Designing a minibinder for an EfeO-type cupredoxin-like domain

The binder covers a largely hydrophobic face of β-sheet, bordered by charged loops and an exposed strand edge. This surface belongs to an EfeO-type cupredoxin-like domain-containing protein from a Deltaproteobacteria bacterium.

Target sequence: MSKQKERTVVIAIKPNERVRNAYDFTYEPTTVHVLAGDKLRFELKDTSLESAFLLFDTPVSNGAFQIAVGSKASPEGKMASFPQSGVHHYRFVGIHEGELIADAYCPSVIVH

Starting binder, 64 residues: QEVELSPSEQRWLARVQELIAENGLPVKRVIINFGDEVEPFPADGDSSPFSIVEVLRRVLRRRQ

Backbone model:
């Protein structure tokens, strides 16, 4: 029985109370560890973003460098597996009510 | 001399440009989180799509 289970990265995006027109991004966990072939789910918390994407530095299970994580994405579409071992980074970009929301910070996936 | 962005950074910037184009966004409504360095673009005059991408490019280089 494999000890690695389906893992979930929860992404929260909230307006920053101190800096106007800024956002706080939280990735839980910021670094996630998986075995090659494990599936990783990405879920947005507290958001109604229709268009939101994660861009990876390596192709994921669908052969593309991105997945859609917005409200229009199917639950299956918000999952990725990583065929290649190593440290992989990703970055968020999305649209909310006509505004571009982007995070320059890169969380990571460590594939064993 | 300017440091080139990685392929993943270039893909991310390209996706940002696509989203701007697809949504017809007013250039002045770009809100970018760079931690304490995030600022919205000023209204009027200097908010071209190239300026938005150049700001993002500069931020990405700064984090290198």
């Amino acid at each position: 029985m494999s000890k690695q289970k389906e893992r979930t990265v929860v992404i929260a995006i909230k307006p920053n109370e101190r800096v106007r027109n800024a956002y706080d991004f939280t990735y839980e966990p910021t670094t996630v560890h998986v075995l090659a072939g494990d599936k990783l789910r990405f879920e947005l918390k507290d958001t109604s973003l229709e268009s939101a994407f994660l861009l990876f530095d390596t192709p994921v299970s669908n052969g593309a460098f991105q997945i859609a994580v917005g409200s229009k994405a199917s639950p299956e579409g918000k999952m990725a597996s990583f065929p290649q071992s190593g440290v992989h980074h990703y970055r968020f970009v999305g649209i909310h009510e006509g505004e571009l929301i982007a995070d320059a910070y890169c969380p990571s996936v460590i594939v064993h | 001399q300017e440091v080139e962005l990685s392929p993943s950074e270039q893909r991310w910037l390209a996706r940002v440009q696509e989203l701007i184009a697809e949504n017809g966004l007013p250039v002045k409504r770009v809100i970018i989180n760079f931690g304490d360095e995030v600022e919205p673009f000023p209204a009027d005059g200097d908010s071209s799509p190239f300026s938005i991408v150049e700001v993002l490019r500069r931020v990405l280089r700064r984090r290198q």

All structures and binding effects described here are computed rather than measured. Initially, the binder's first helix lies across target F53, L55, V93 and I95, while its first strand pairs with the target edge from L100 to A104. Each candidate is built from and compared with the template, the best design so far.

1. S8Y/W12I alters the first helix, where S8 touches target D57 and W12 lies against target L55, R91, V93 and A102. The predicted reading is a probable loss of affinity, and the template stays. No reliable pose emerges, so neither the new contacts nor the responsible mutation can be identified.

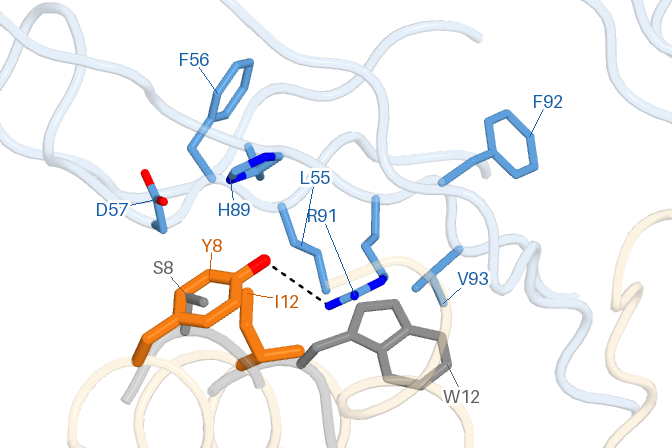
S8Y and W12I near target D57, L55 and R91, with old side chains gray, new ones orange and target residues blue. These views use one predicted model apiece and draw its polar contacts as dashes; some don't hold up in repeat predictions, and the text doesn't count them.

2. L19Y/N23R/I31K replaces L19, which rests on target F53, V93, I95 and L100; N23, which touches I95; and I31, which meets target N21, A22 and Y23. It produces weaker predicted binding and is dropped. The pose is uncertain, but polar or charged groups may be costly where leucine and isoleucine were buried.

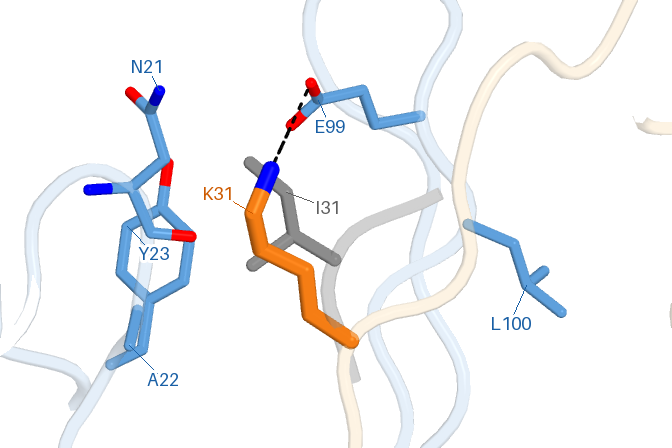
I31K beside target N21, A22, Y23 and E99.

3. W12Y/R15Q/L19F changes three helix positions: W12 and L19 on the target's hydrophobic face, and R15 against target F53 and L55. The net result is poorer predicted binding, so the template remains. Without a dependable pose, the three effects cannot be separated.

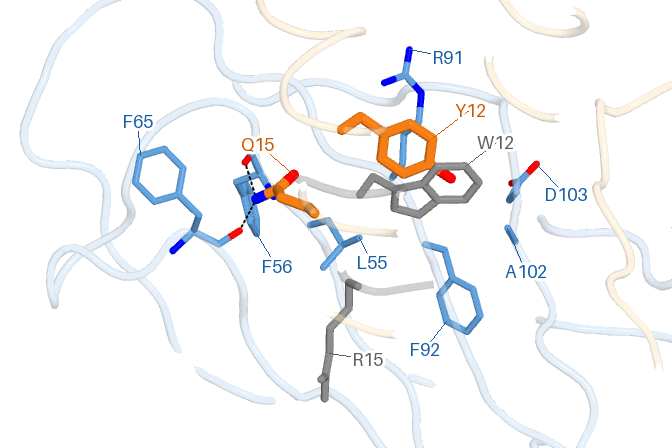
W12Y and R15Q near target L55, F65 and R91.

4. E2P/E9Q removes two acidic side chains. E2 has no lasting target contact, and E9 grazes target R91. The change is predicted to help binding and becomes the template. The new residues make no additional contacts, but binder S8 now hydrogen bonds to target D57, and binder R15 and V27 reach F65 and E99, while a few other contacts lapse. Less negative charge near D57 may contribute, though neither mutation is tested alone.

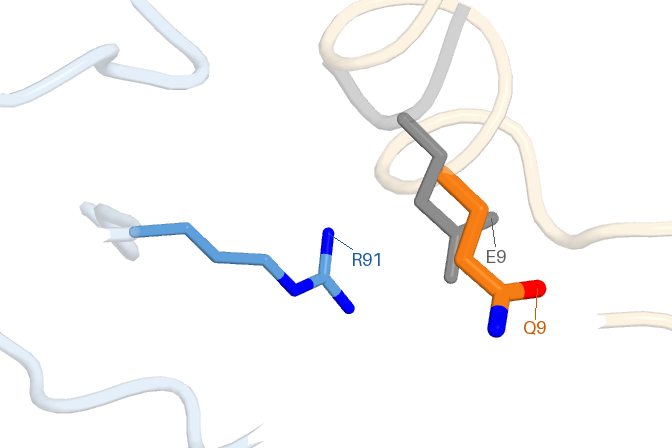
E9Q beside target R91.

5. I52L exchanges isomers in the second helix, at a position with no persistent target contact. Modelled affinity decreases, and I52 is kept. Leucine does not engage the target either, although binder R29 now approaches the similarly charged target R20. The contacts offer no direct explanation; altered packing within the binder is one possibility.

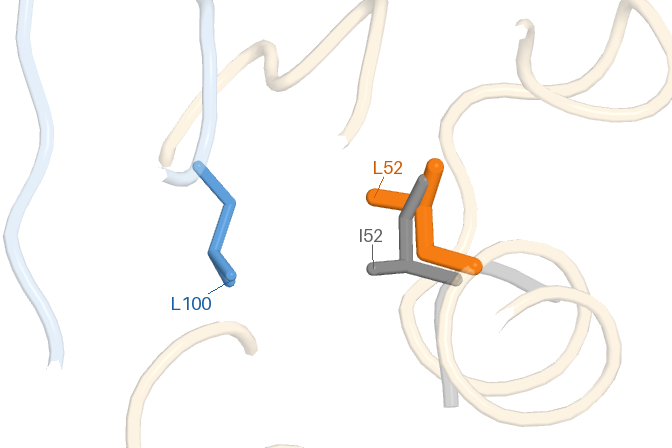
I52L with target L100.

6. R15Y replaces an arginine that now lies against target L55 and F65. The likely outcome is a large predicted loss of affinity, and arginine stays. No trustworthy pose is found. A rigid ring may be unable to fit where arginine's flexible chain does, even beside hydrophobic partners.

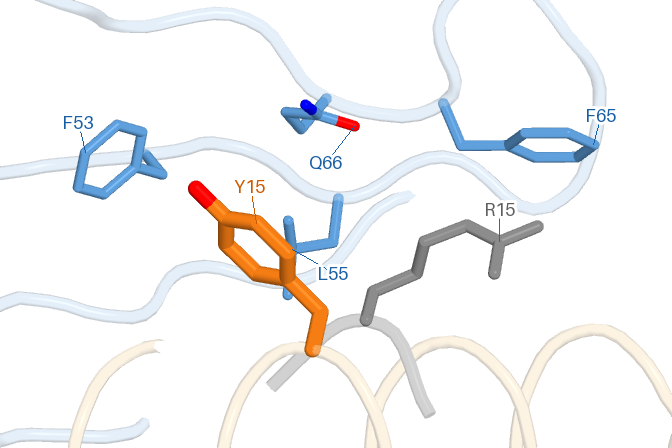
R15Y among target F53, L55, F65 and Q66.

7. R11E/N33I changes two polar anchors. R11 forms a salt bridge with target D57, while N33 hydrogen bonds to target D24 and the Y23 backbone, touches F25, and pairs with A102 and A104. The pair produces much weaker predicted binding and is discarded. The pose is unresolved, but either an acid facing D57 or the loss of asparagine's hydrogen-bonding amide could be responsible.

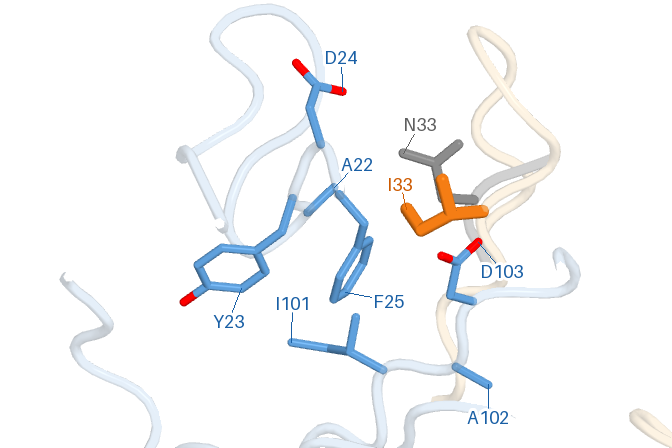
N33I near target Y23, D24, F25 and A102.

8. E22Q/P26R/I32V alters residues that only brush the target: E22 at Q66, P26 at G98, and I32 at A102 and A104. Overall, predicted binding improves, and all three enter the template. The new contacts are just as faint and do not explain the gain. A more positive binder may suit acidic neighbors such as target E99.

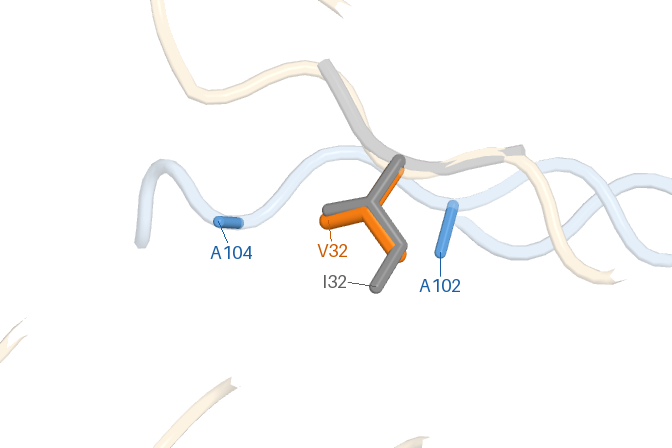
I32V beside target A102 and A104.

9. R11D/I31T replaces the salt-bridge partner of target D57 and an isoleucine lying against target N21, A22 and E99. The change hurts modelled binding and is not retained. D11 loses steady contact with the target, and binder S8 loses its bond to D57. T31 preserves the strand pairing and hydrogen bonds to E99, which apparently does not offset the losses.

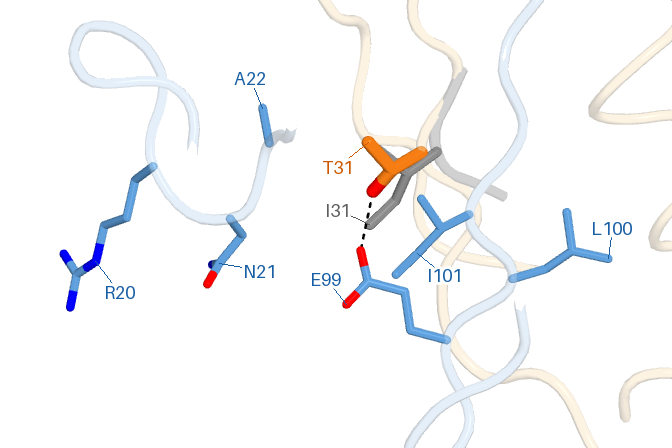
I31T near target N21, A22 and E99.

10. R11E/I31L changes the same two residues, with their contacts to target D57 and to N21, A22 and E99. Predicted affinity falls sharply, leaving the template unchanged. E11 touches D57 and F65 but forms no salt bridge. L31 keeps the backbone pairing and meets N21 and I101, while binder N33 loses its bond to target D24. All three candidates with an acid at position 11 fare worse, which suggests D57 disfavors it, although each carries a second mutation.

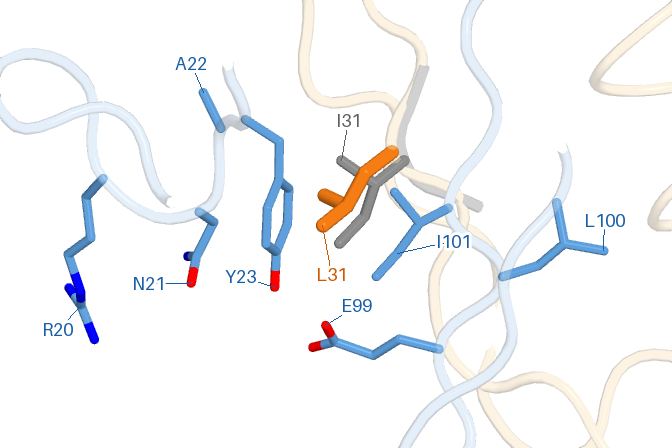
I31L near target N21, A22, E99 and I101.

11. S8R/V32E introduces charges in place of S8, which hydrogen bonds to target D57, and V32, which skims target A102 and A104. The prediction points to a large loss of affinity, and neither is kept. No pose is reliable. Arginine might crowd target R91, or glutamate might be poorly accommodated beside two alanines.

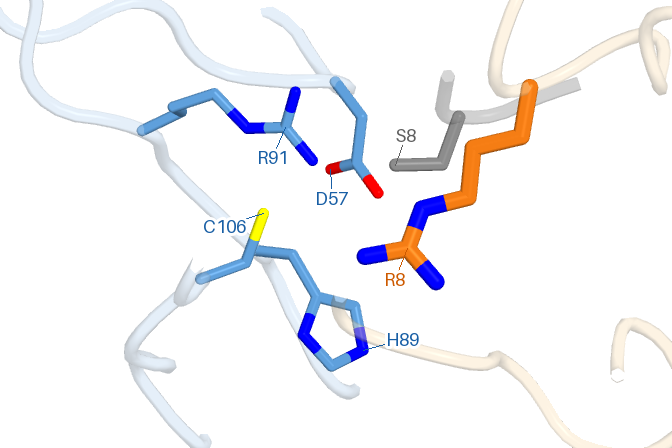
S8R near target D57, H89 and R91.

12. R29E reverses a charge on the first strand, where R29 forms a salt bridge with target E99 and hydrogen bonds to the backbone of target R20. It yields weaker predicted binding, so R29 remains. E29 still pairs with the target backbone, at G98 and L100, but puts its carboxylate near E99. Exchanging attraction for repulsion probably explains the loss.

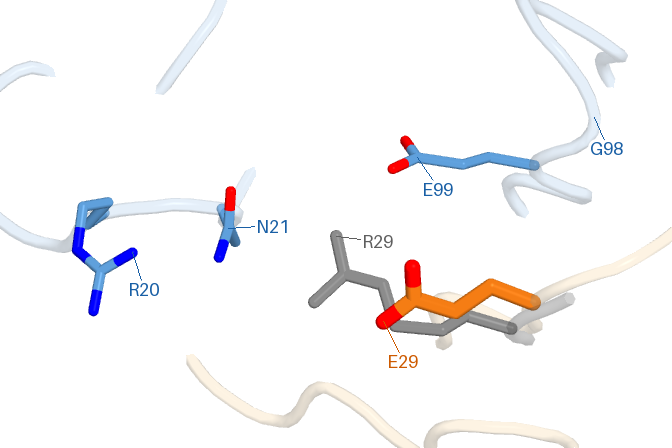
R29E near target R20 and E99.

13. K28R/R29Q alters K28, which contacts target G98, and again removes the arginine paired with target E99. On balance, predicted binding is poorer, and the template stands. R28 keeps the contacts of lysine, whereas Q29 retains only the backbone bond to L100. Together with R29E, this suggests that the arginine's interactions matter and that merely avoiding repulsion is insufficient.

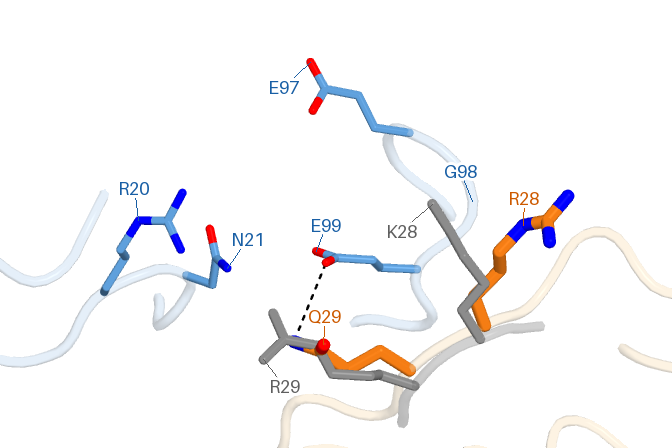
K28R and R29Q near target R20, G98 and E99.

14. Q1S/W12A changes the N-terminal residue, which has no stable target contact, and shrinks the tryptophan lying against target L55, R91, V93 and A102. The change is predicted to help binding and is carried forward. The binder shifts: A12 sits on L55 and F65, and S1 grazes Y105. Binder V3 gains backbone hydrogen bonds to R91 and A104 and touches C106, while binder S8 and R11 lose hydrogen bonds to D57. Alanine may leave room for a pose that the larger isoleucine and tyrosine did not, though every substitution at position 12 comes with other mutations.

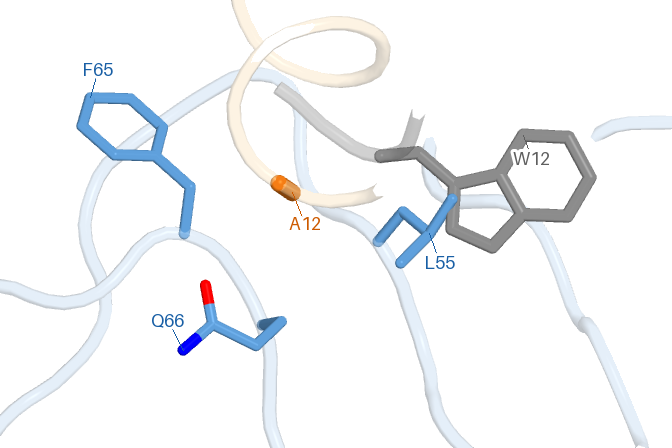
W12A near target L55, F65 and Q66, with the old binder laid onto the new pose.

15. Q17L makes a first-helix position hydrophobic, where glutamine has no regular target contact. Computed affinity increases, and this candidate becomes the template. L17 also stays off the target, but binder L13 and V30 gain contact with target L100, as binder R15 leaves Q66 and binder I20 leaves F53. The effect is probably indirect, perhaps through steadier packing within the binder.

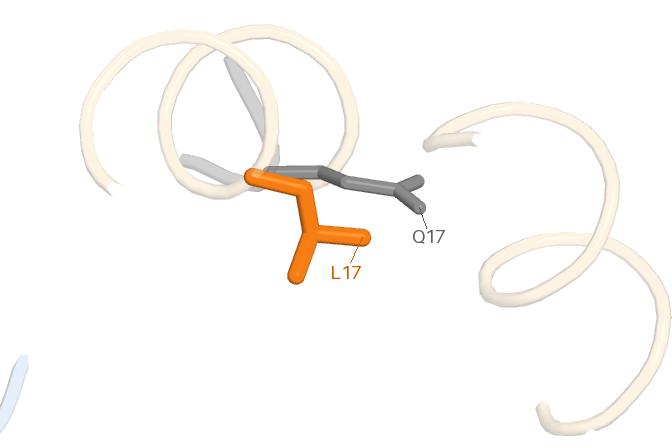
Q17L, with no target residue close enough to be drawn.

16. A14V enlarges another helix residue that lacks sustained target contact. There is probably no real difference in predicted affinity, and A14 stays. V14 also makes no steady contact. Elsewhere, gains at target Q66, Y23 and N16 appear to balance losses at R91 and L100.

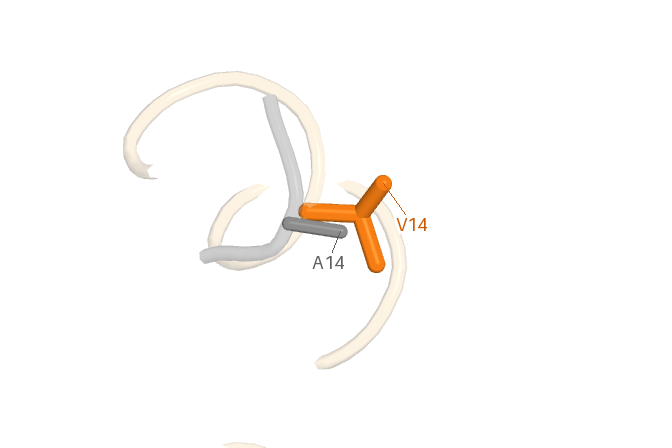
A14V, with no target residue near enough to be shown.

The best design is candidate 15, carrying Q1S/E2P/E9Q/W12A/Q17L/E22Q/P26R/I32V. It is predicted to bind far better than the starting design, and its interface is modelled with confidence.

Final binder: SPVELSPSQQRALARVLELIAQNGLRVKRVIVNFGDEVEPFPADGDSSPFSIVEVLRRVLRRRQ

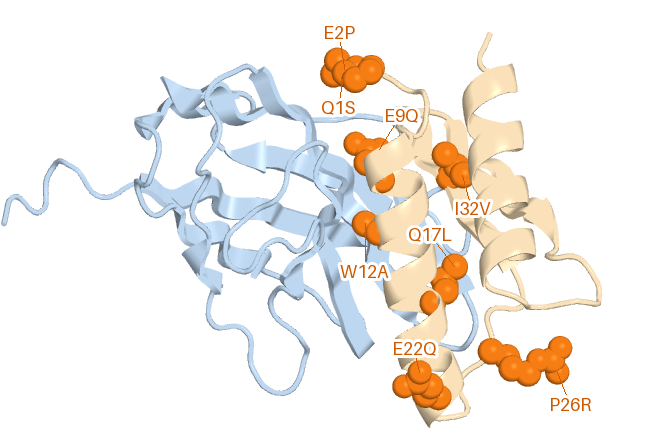
The final complex, with the target pale blue, the binder pale orange and side chains that differ from the start as orange spheres.

The predictions favor a binder that extends the target's sheet. Binder residues 28 to 33 pair with the backbone of target G98, L100, A102 and A104. Along this strand, position 29 favors arginine opposite E99. Isoleucine at 31, against N21 and E99, and asparagine at 33, against Y23 and F25, are worth preserving, although their replacements are only tested alongside other mutations.

On the sheet face, the predictions favor compact aliphatic side chains: binder A12 on target L55 and F65, L13 on L55 and L100, V16 on F53, I20 on I95, and V27 and V30 on L100. Near the N-terminus, neutral polar S6, S8 and Q9 hydrogen bond to target D57, while Q9 and the backbone of binder residues 3 and 4 engage R91.

The modelled results argue against glutamate at 29, tyrosine at 15, leucine at 52 and, less directly, acids at 11 or bulky residues at 8, all judged before the pose shifted. They also show that a residue with many contacts, such as binder W12, can be dispensable, while one away from the target, such as L17, can improve predicted binding.